The target is a Flavobacterium DNA-binding transcriptional regulator with an XRE-family helix-turn-helix domain.

Target sequence, possibly just part of the protein: MAVNINNNIKNIRELKNYTQEYVADRLGMTQAGYSKIEKGISKVSLKKLEEIAAVLEVSIQNIIQFESEQYFEKRTKENVSTKSIDYSICQLLKDKIMLLEKLQHKMDLELKTYRDRFGML

Starting minibinder: SSLLERVRELEKNFYLASLELIYYQSTDEELEENFRRLLRYVKRDSDEETYEVLKREARRAIRIRRARRAAQ

Nothing here is measured in a lab: the structures and the outcomes are all computed predictions.

Trial 1 changes D to R at position 45, in the binder's second helix, where the aspartate has no lasting contact with the target. Predicted binding is stronger, and this design becomes the incumbent. The binder repositions, and the arginine grazes the target's E14, N17 and T19. A long, positive side chain probably suits the neighborhood of E14 better than a short, negative one.

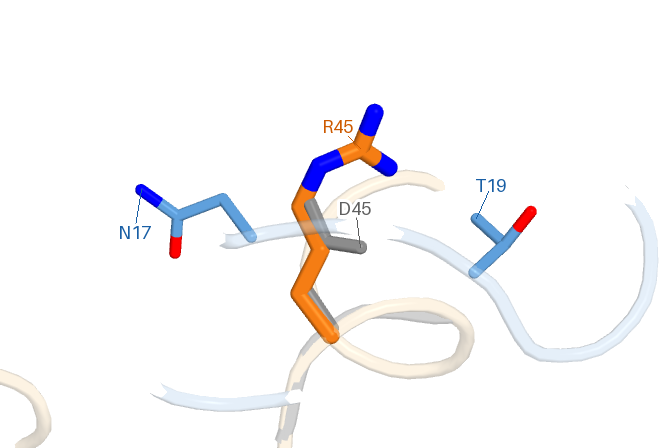
D to R at position 45 near the target's N17 and T19, with the old binder overlaid on the new pose (old side chain gray, new one orange, target residues blue). These views use one predicted model apiece and draw its polar contacts as dashes; the description keeps to bonds found in a majority of the models.

Trial 2 changes I to V at position 64, in the third helix, where the isoleucine rests against the target's L121. Predicted affinity is about the same, and the incumbent stays. Valine keeps that contact, so the extra carbon seems dispensable. Elsewhere, the binder's R44 gains a salt bridge to the target's E21.

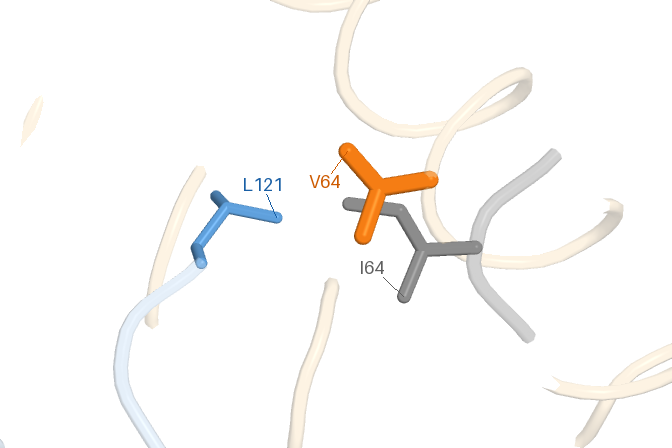
I to V at position 64, beside the target's L121.

Trial 3 changes R to T at position 45, replacing the arginine that brushes the target's E14, N17 and T19. The variant ranks lower. The binder moves and threonine makes no persistent contact, which suggests that arginine's reach or charge matters even with so light a touch.

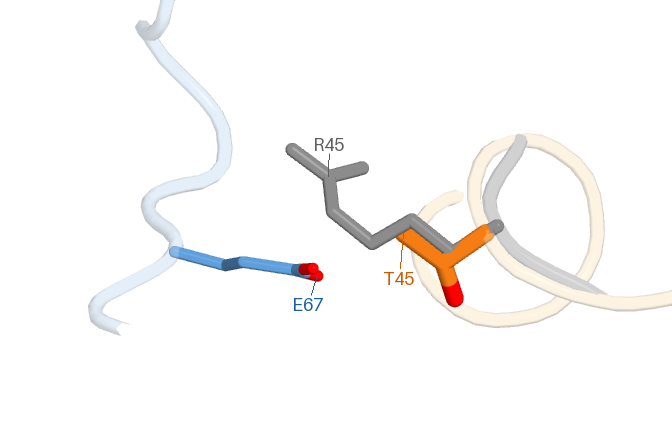
R to T at position 45 with the target's E67, the old binder overlaid on the new pose.

Trial 4 makes three edits in the first helix: L to W at position 10, E to Y at position 11 and F to M at position 14. The leucine lies against the target's I97, L100 and E101, the glutamate pairs with its K96, and the phenylalanine covers its L103 and M107. The design comes out far behind in the prediction, with no reliable placement on the target. Crowding and a lost charge pair are plausible causes, but no single edit can be blamed.

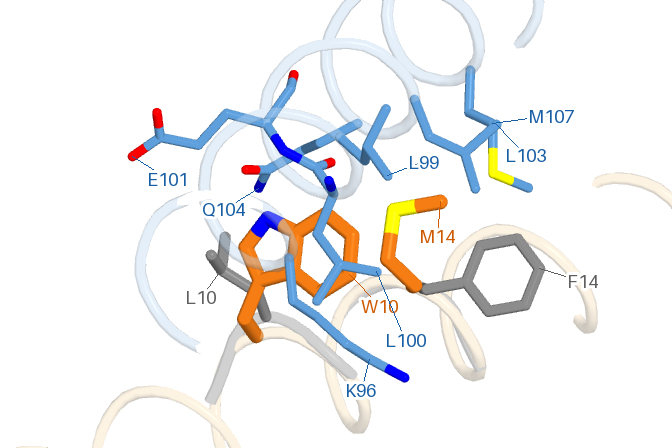
L to W at position 10 and F to M at position 14, overlaid on the earlier pose near the target's L100, L103 and M107.

Trial 5 changes Q to A at position 25, where the glutamine hydrogen-bonds to the target's E110 and Y114 and leans on the tyrosine. Predicted binding is weaker. Alanine holds neither partner, which probably loosens this end of the first helix. The binder resettles: its S2 picks up the target's Q70 and Y71, but its Y24 loses the target's L111 and R115, and its E11 loses the salt bridge to K96.

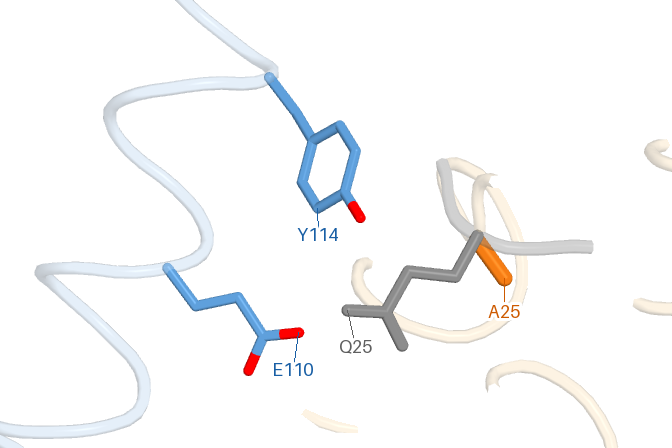
Q to A at position 25, with the target's E110 and Y114.

Trial 6 combines L to A at position 3, L to F at position 4 and R to L at position 8. The binder's L3 nestles among the target's C90, L93, K94 and I97, its L4 touches the target's F66, and its R8 pairs with the target's E14. Predicted affinity is much lower. The alanine reaches only the target's F72 and L93, the phenylalanine meets L15 instead of F66, and the new leucine has no steady partner. Both the thinner packing and the missing salt bridge may contribute.

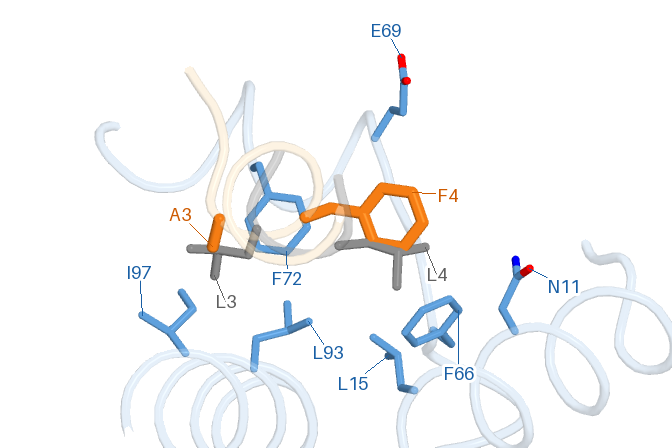
L to A at position 3 and L to F at position 4, near the target's L15, F66, F72 and L93.

Trial 7 brings F to P at position 14, A to S at position 17 and E to P at position 48. The phenylalanine contacts the target's L103 and M107, the alanine also meets M107, and the glutamate has no regular target partner. The variant ranks far lower, and no dependable complex emerges. Proline lacks the backbone NH that a helix relies on, so one in the middle of the binding helix is a likely culprit, though it is not tested alone.

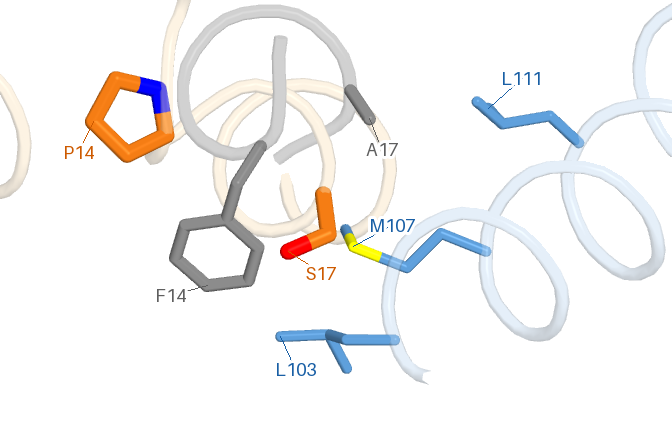
F to P at position 14 and A to S at position 17, overlaid on the earlier pose by the target's L103, M107 and L111.

Trial 8 changes L to D at position 3, the leucine bordered by the target's C90, L93, K94 and I97. It comes out behind in the prediction. The binder shifts, and aspartate touches L93 and I97 and forms a salt bridge with K94, but loses C90. The charge pair apparently cannot pay for putting a carboxylate on a largely greasy patch.

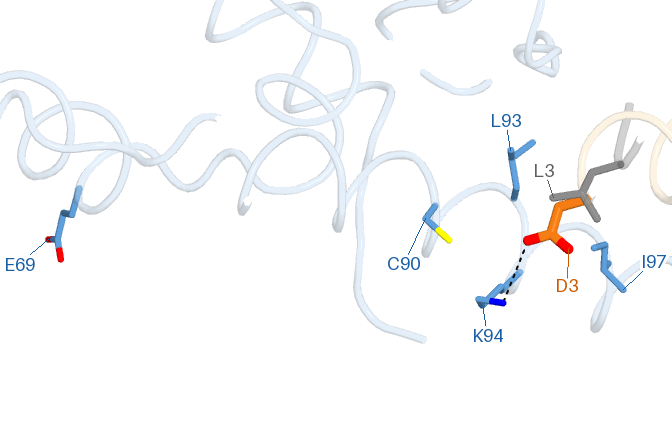
L to D at position 3, among the target's C90, L93, K94 and I97.

Trial 9 changes V to K at position 7, where the valine sits against the target's L15, K96 and I97. Predicted affinity is lower. Lysine touches L15, L93 and K96 but not I97, while the binder's E11 loses its salt bridge to K96 and its L3 slips off C90. A new positive charge beside the target's own lysine probably upsets that pairing.

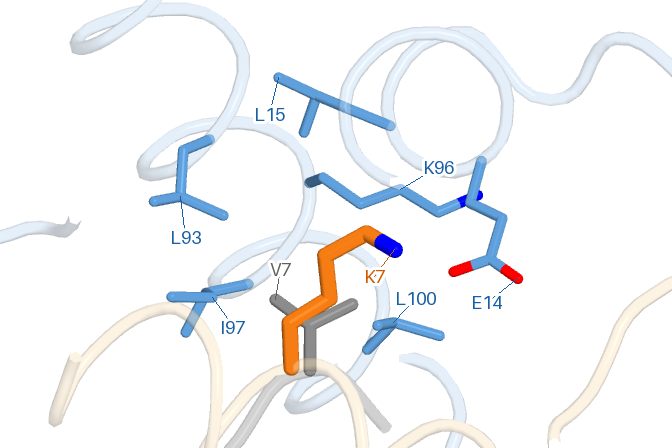
V to K at position 7, with the target's L15, L93, K96 and I97.

Trial 10 changes L to I at position 3, again replacing the residue that meets the target's C90, L93, K94 and I97. Predicted binding is weaker. Isoleucine keeps L93 and I97 but gives up C90 and K94. Since the two side chains are equally large and similarly hydrophobic, leucine's shape appears to matter too.

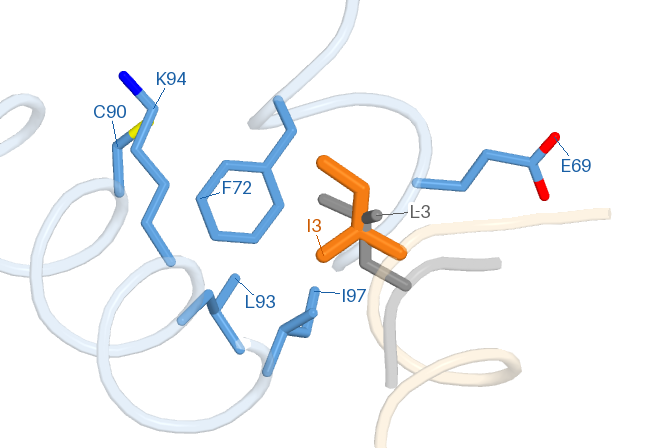
L to I at position 3, near the target's C90, L93, K94 and I97.

Trial 11 changes R to L at position 68, where the arginine hydrogen-bonds to the backbone of the target's M120. The two designs rank about level, so the incumbent remains. Leucine makes no stable contact, while the binder's E11 gains the target's L100 and its R44 pairs with E21. The lost hydrogen bond seems either minor or easily offset.

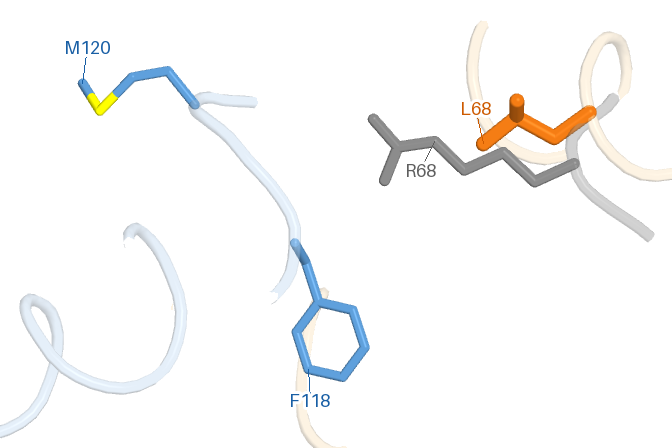
R to L at position 68, with the target's F118 and M120.

Trial 12 joins R to Y at position 8, L to H at position 10 and Y to I at position 24. The arginine pairs with the target's E14, and the leucine touches its I97, L100 and E101. The tyrosine lies among the target's L111, Y114, R115 and F118 and hydrogen-bonds to the backbone of G119 and L121. Predicted affinity is far lower, and the binder cannot be placed with confidence. Isoleucine has neither tyrosine's ring nor its hydroxyl, which could be costly, but the other edits may share the blame.

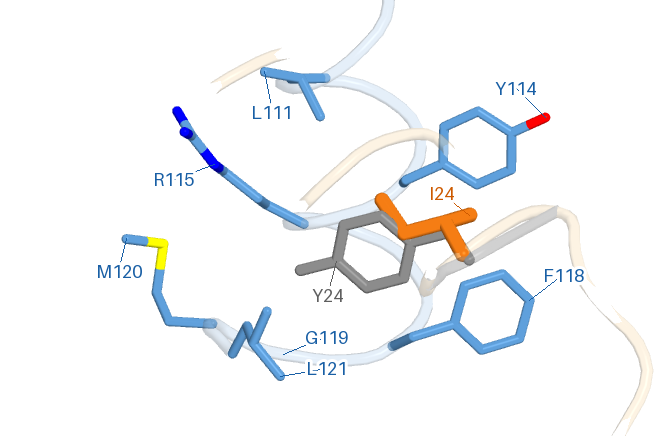
Y to I at position 24, overlaid on the earlier pose among the target's L111, Y114, R115 and F118.

Trial 13 changes A to K at position 17, where the alanine touches the target's M107. The prediction is essentially unchanged, and the edit is not kept. Lysine stretches along the target's Q104, M107 and L111 and forms a salt bridge with D108, while the binder's L3 loses C90. There is evidently room for a long side chain, but the added contacts bring no net gain.

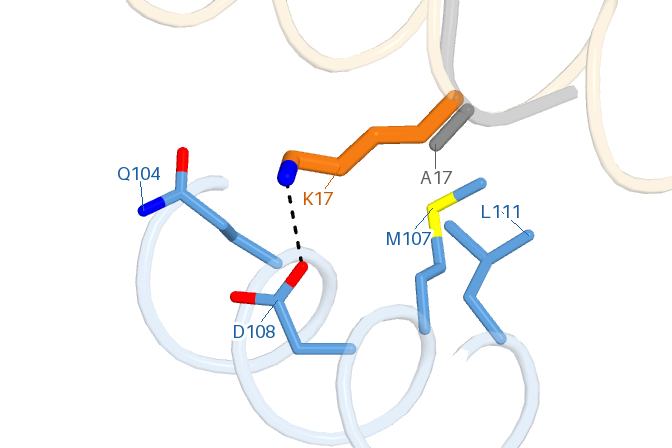
A to K at position 17, with the target's Q104, M107, D108 and L111.

Trial 14 makes L to W at position 3, R to H at position 6 and V to E at position 7. The leucine contacts the target's C90, L93, K94 and I97, the arginine touches I97 and pairs with E101, and the valine meets L15, K96 and I97. The design falls far behind in the prediction. Tryptophan touches only the target's F72 and I97, histidine trades the E101 salt bridge for a hydrogen bond, and glutamate pairs with K96. The binder's R8 also ends up near the target's like-charged K10. Disrupted hydrophobic packing may be responsible, though the edits cannot be separated.

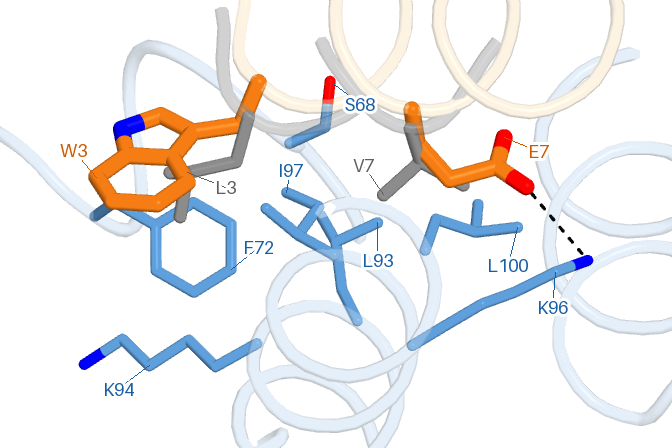
L to W at position 3 and V to E at position 7, near the target's F72, L93, K96 and I97.

Trial 15 changes A to V at position 17, the alanine facing the target's M107. Predicted binding is much weaker. Valine keeps M107 and adds L111, so the contacts do not explain the drop. Because lysine is tolerated, size alone is an unlikely cause. Valine's branching next to the backbone, which suits helices poorly, may be the problem.

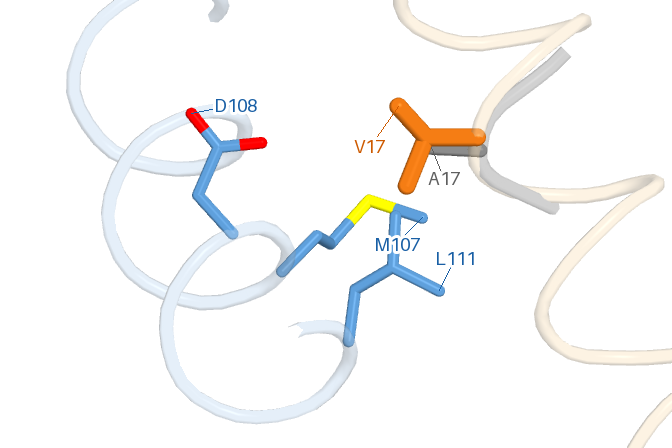
A to V at position 17, beside the target's M107, D108 and L111.

Trial 16 combines L to E at position 10, F to L at position 14 and E to L at position 20. The leucine touches the target's I97, L100 and E101, and the phenylalanine its L103 and M107. The glutamate lies against the target's L111 and L121 and pairs with R115. The variant ranks much lower, and its position on the target is uncertain. An acid beside the target's E101, a missing ring and a lost salt bridge could each play a part.

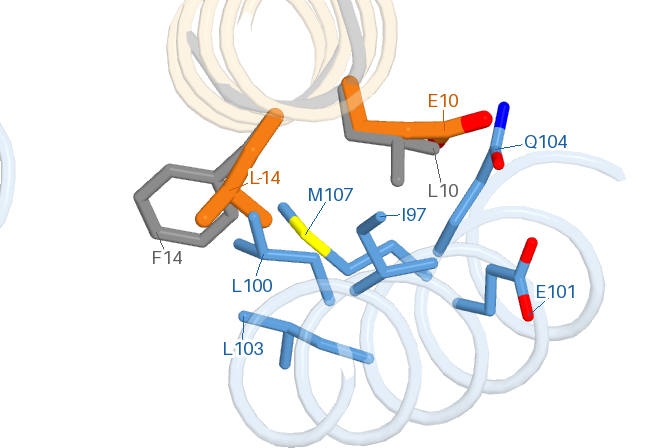
L to E at position 10 and F to L at position 14, overlaid on the earlier pose by the target's E101, L103 and M107.

Trial 17 combines L to K at position 10, D to P at position 47 and R to K at position 68. The leucine touches the target's I97, L100 and E101, the aspartate skims its E14 from a loop, and the arginine bonds to the backbone of its M120. Predicted binding is much stronger, and this design becomes the incumbent with all three edits.

The binder's K10 keeps leucine's contacts and forms a salt bridge with the target's E101, which the binder's R6 gives up. The proline settles against the target's E14, K68 has no steady partner, and the binder's E11 gains a hydrogen bond to the target's N17. Lysine plausibly suits position 10 because its hydrocarbon stem can pack while its tip meets the acid. Proline removes a negative charge near E14 and may stiffen the loop. None of the edits is isolated, so the credit belongs to the set.

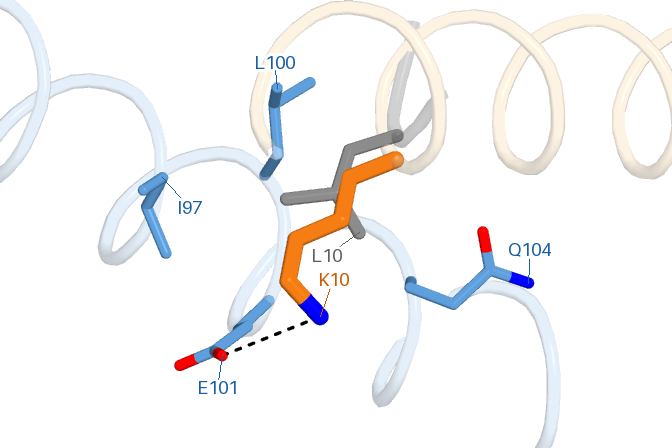
L to K at position 10, with the target's I97, L100, E101 and Q104.

Trial 18 makes L to Q at position 3, F to H at position 14 and R to Q at position 45. In the new incumbent, the leucine contacts the target's Q70, C90, L93 and K94, the phenylalanine covers L103 and M107, and the arginine lies against N17 and T19. The design comes out far behind in the prediction, without a trustworthy bound arrangement. Making two hydrophobic contacts polar while removing the arginine's charge probably weakens several sites at once.

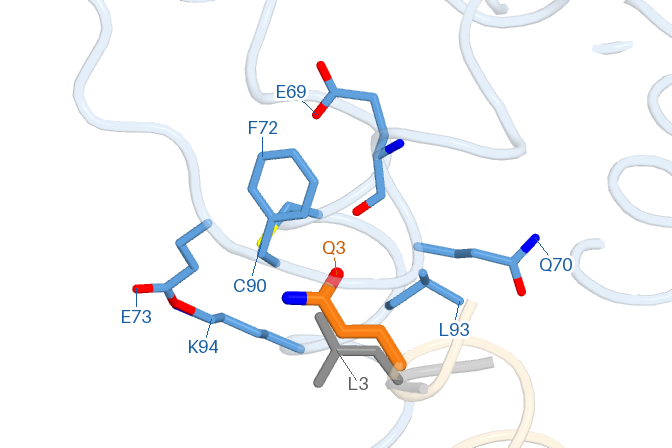
L to Q at position 3, overlaid on the earlier pose near the target's Q70, C90, L93 and K94.

Trial 19 changes R to N at position 45, where the arginine rests on the target's N17 and T19. Predicted affinity is far lower. Asparagine only grazes the target's E14. The binder's R44 also loses the target's T19, and its E11 loses its bonds to N17 and K96. As with aspartate and threonine, a short side chain without positive charge seems unable to hold this region.

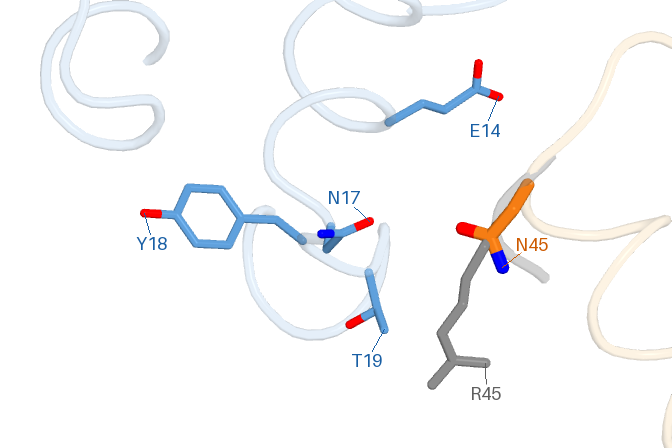
R to N at position 45, with the target's E14, N17, Y18 and T19.

The best design overall comes from trial 17. It carries D to R at position 45, L to K at position 10, D to P at position 47 and R to K at position 68. It ranks far higher than the start, with a confidently predicted interface.

Final sequence: SSLLERVREKEKNFYLASLELIYYQSTDEELEENFRRLLRYVKRRSPEETYEVLKREARRAIRIRRAKRAAQ

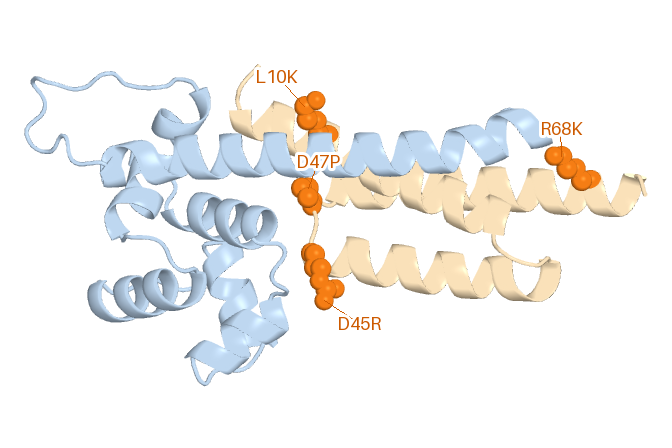
The whole final complex, with the target pale blue, the binder pale orange and the side chains that differ from the start as orange spheres.

The predictions favor a binder whose first helix runs along the target from C90 to L121, matching hydrophobic patches and the charges beside them. Single edits support leucine at position 3 against the target's C90, L93 and K94, valine over lysine at position 7 near its K96 and I97, and glutamine at position 25 for its E110 and Y114. Position 17, facing the target's M107, accepts alanine or lysine. At a second site, the long, positive arginine at position 45 is preferred beside the target's N17 and T19.

Lysine at position 10, near the target's E101, and proline at position 47, near its E14, are favored as part of a combination. The binder's F14 and Y24 supply aromatic packing, and its R8, E11 and E20 pair with the target's E14, K96 and R115. These look worth keeping, although they are only ever changed in groups. Positions 64 and 68 appear more forgiving.

The predictions argue against aspartate or even isoleucine at position 3, a positive charge at position 7, valine at position 17, alanine at position 25 and short side chains at position 45. They also give little reason to chase a new salt bridge at the expense of well-fitted hydrophobic packing.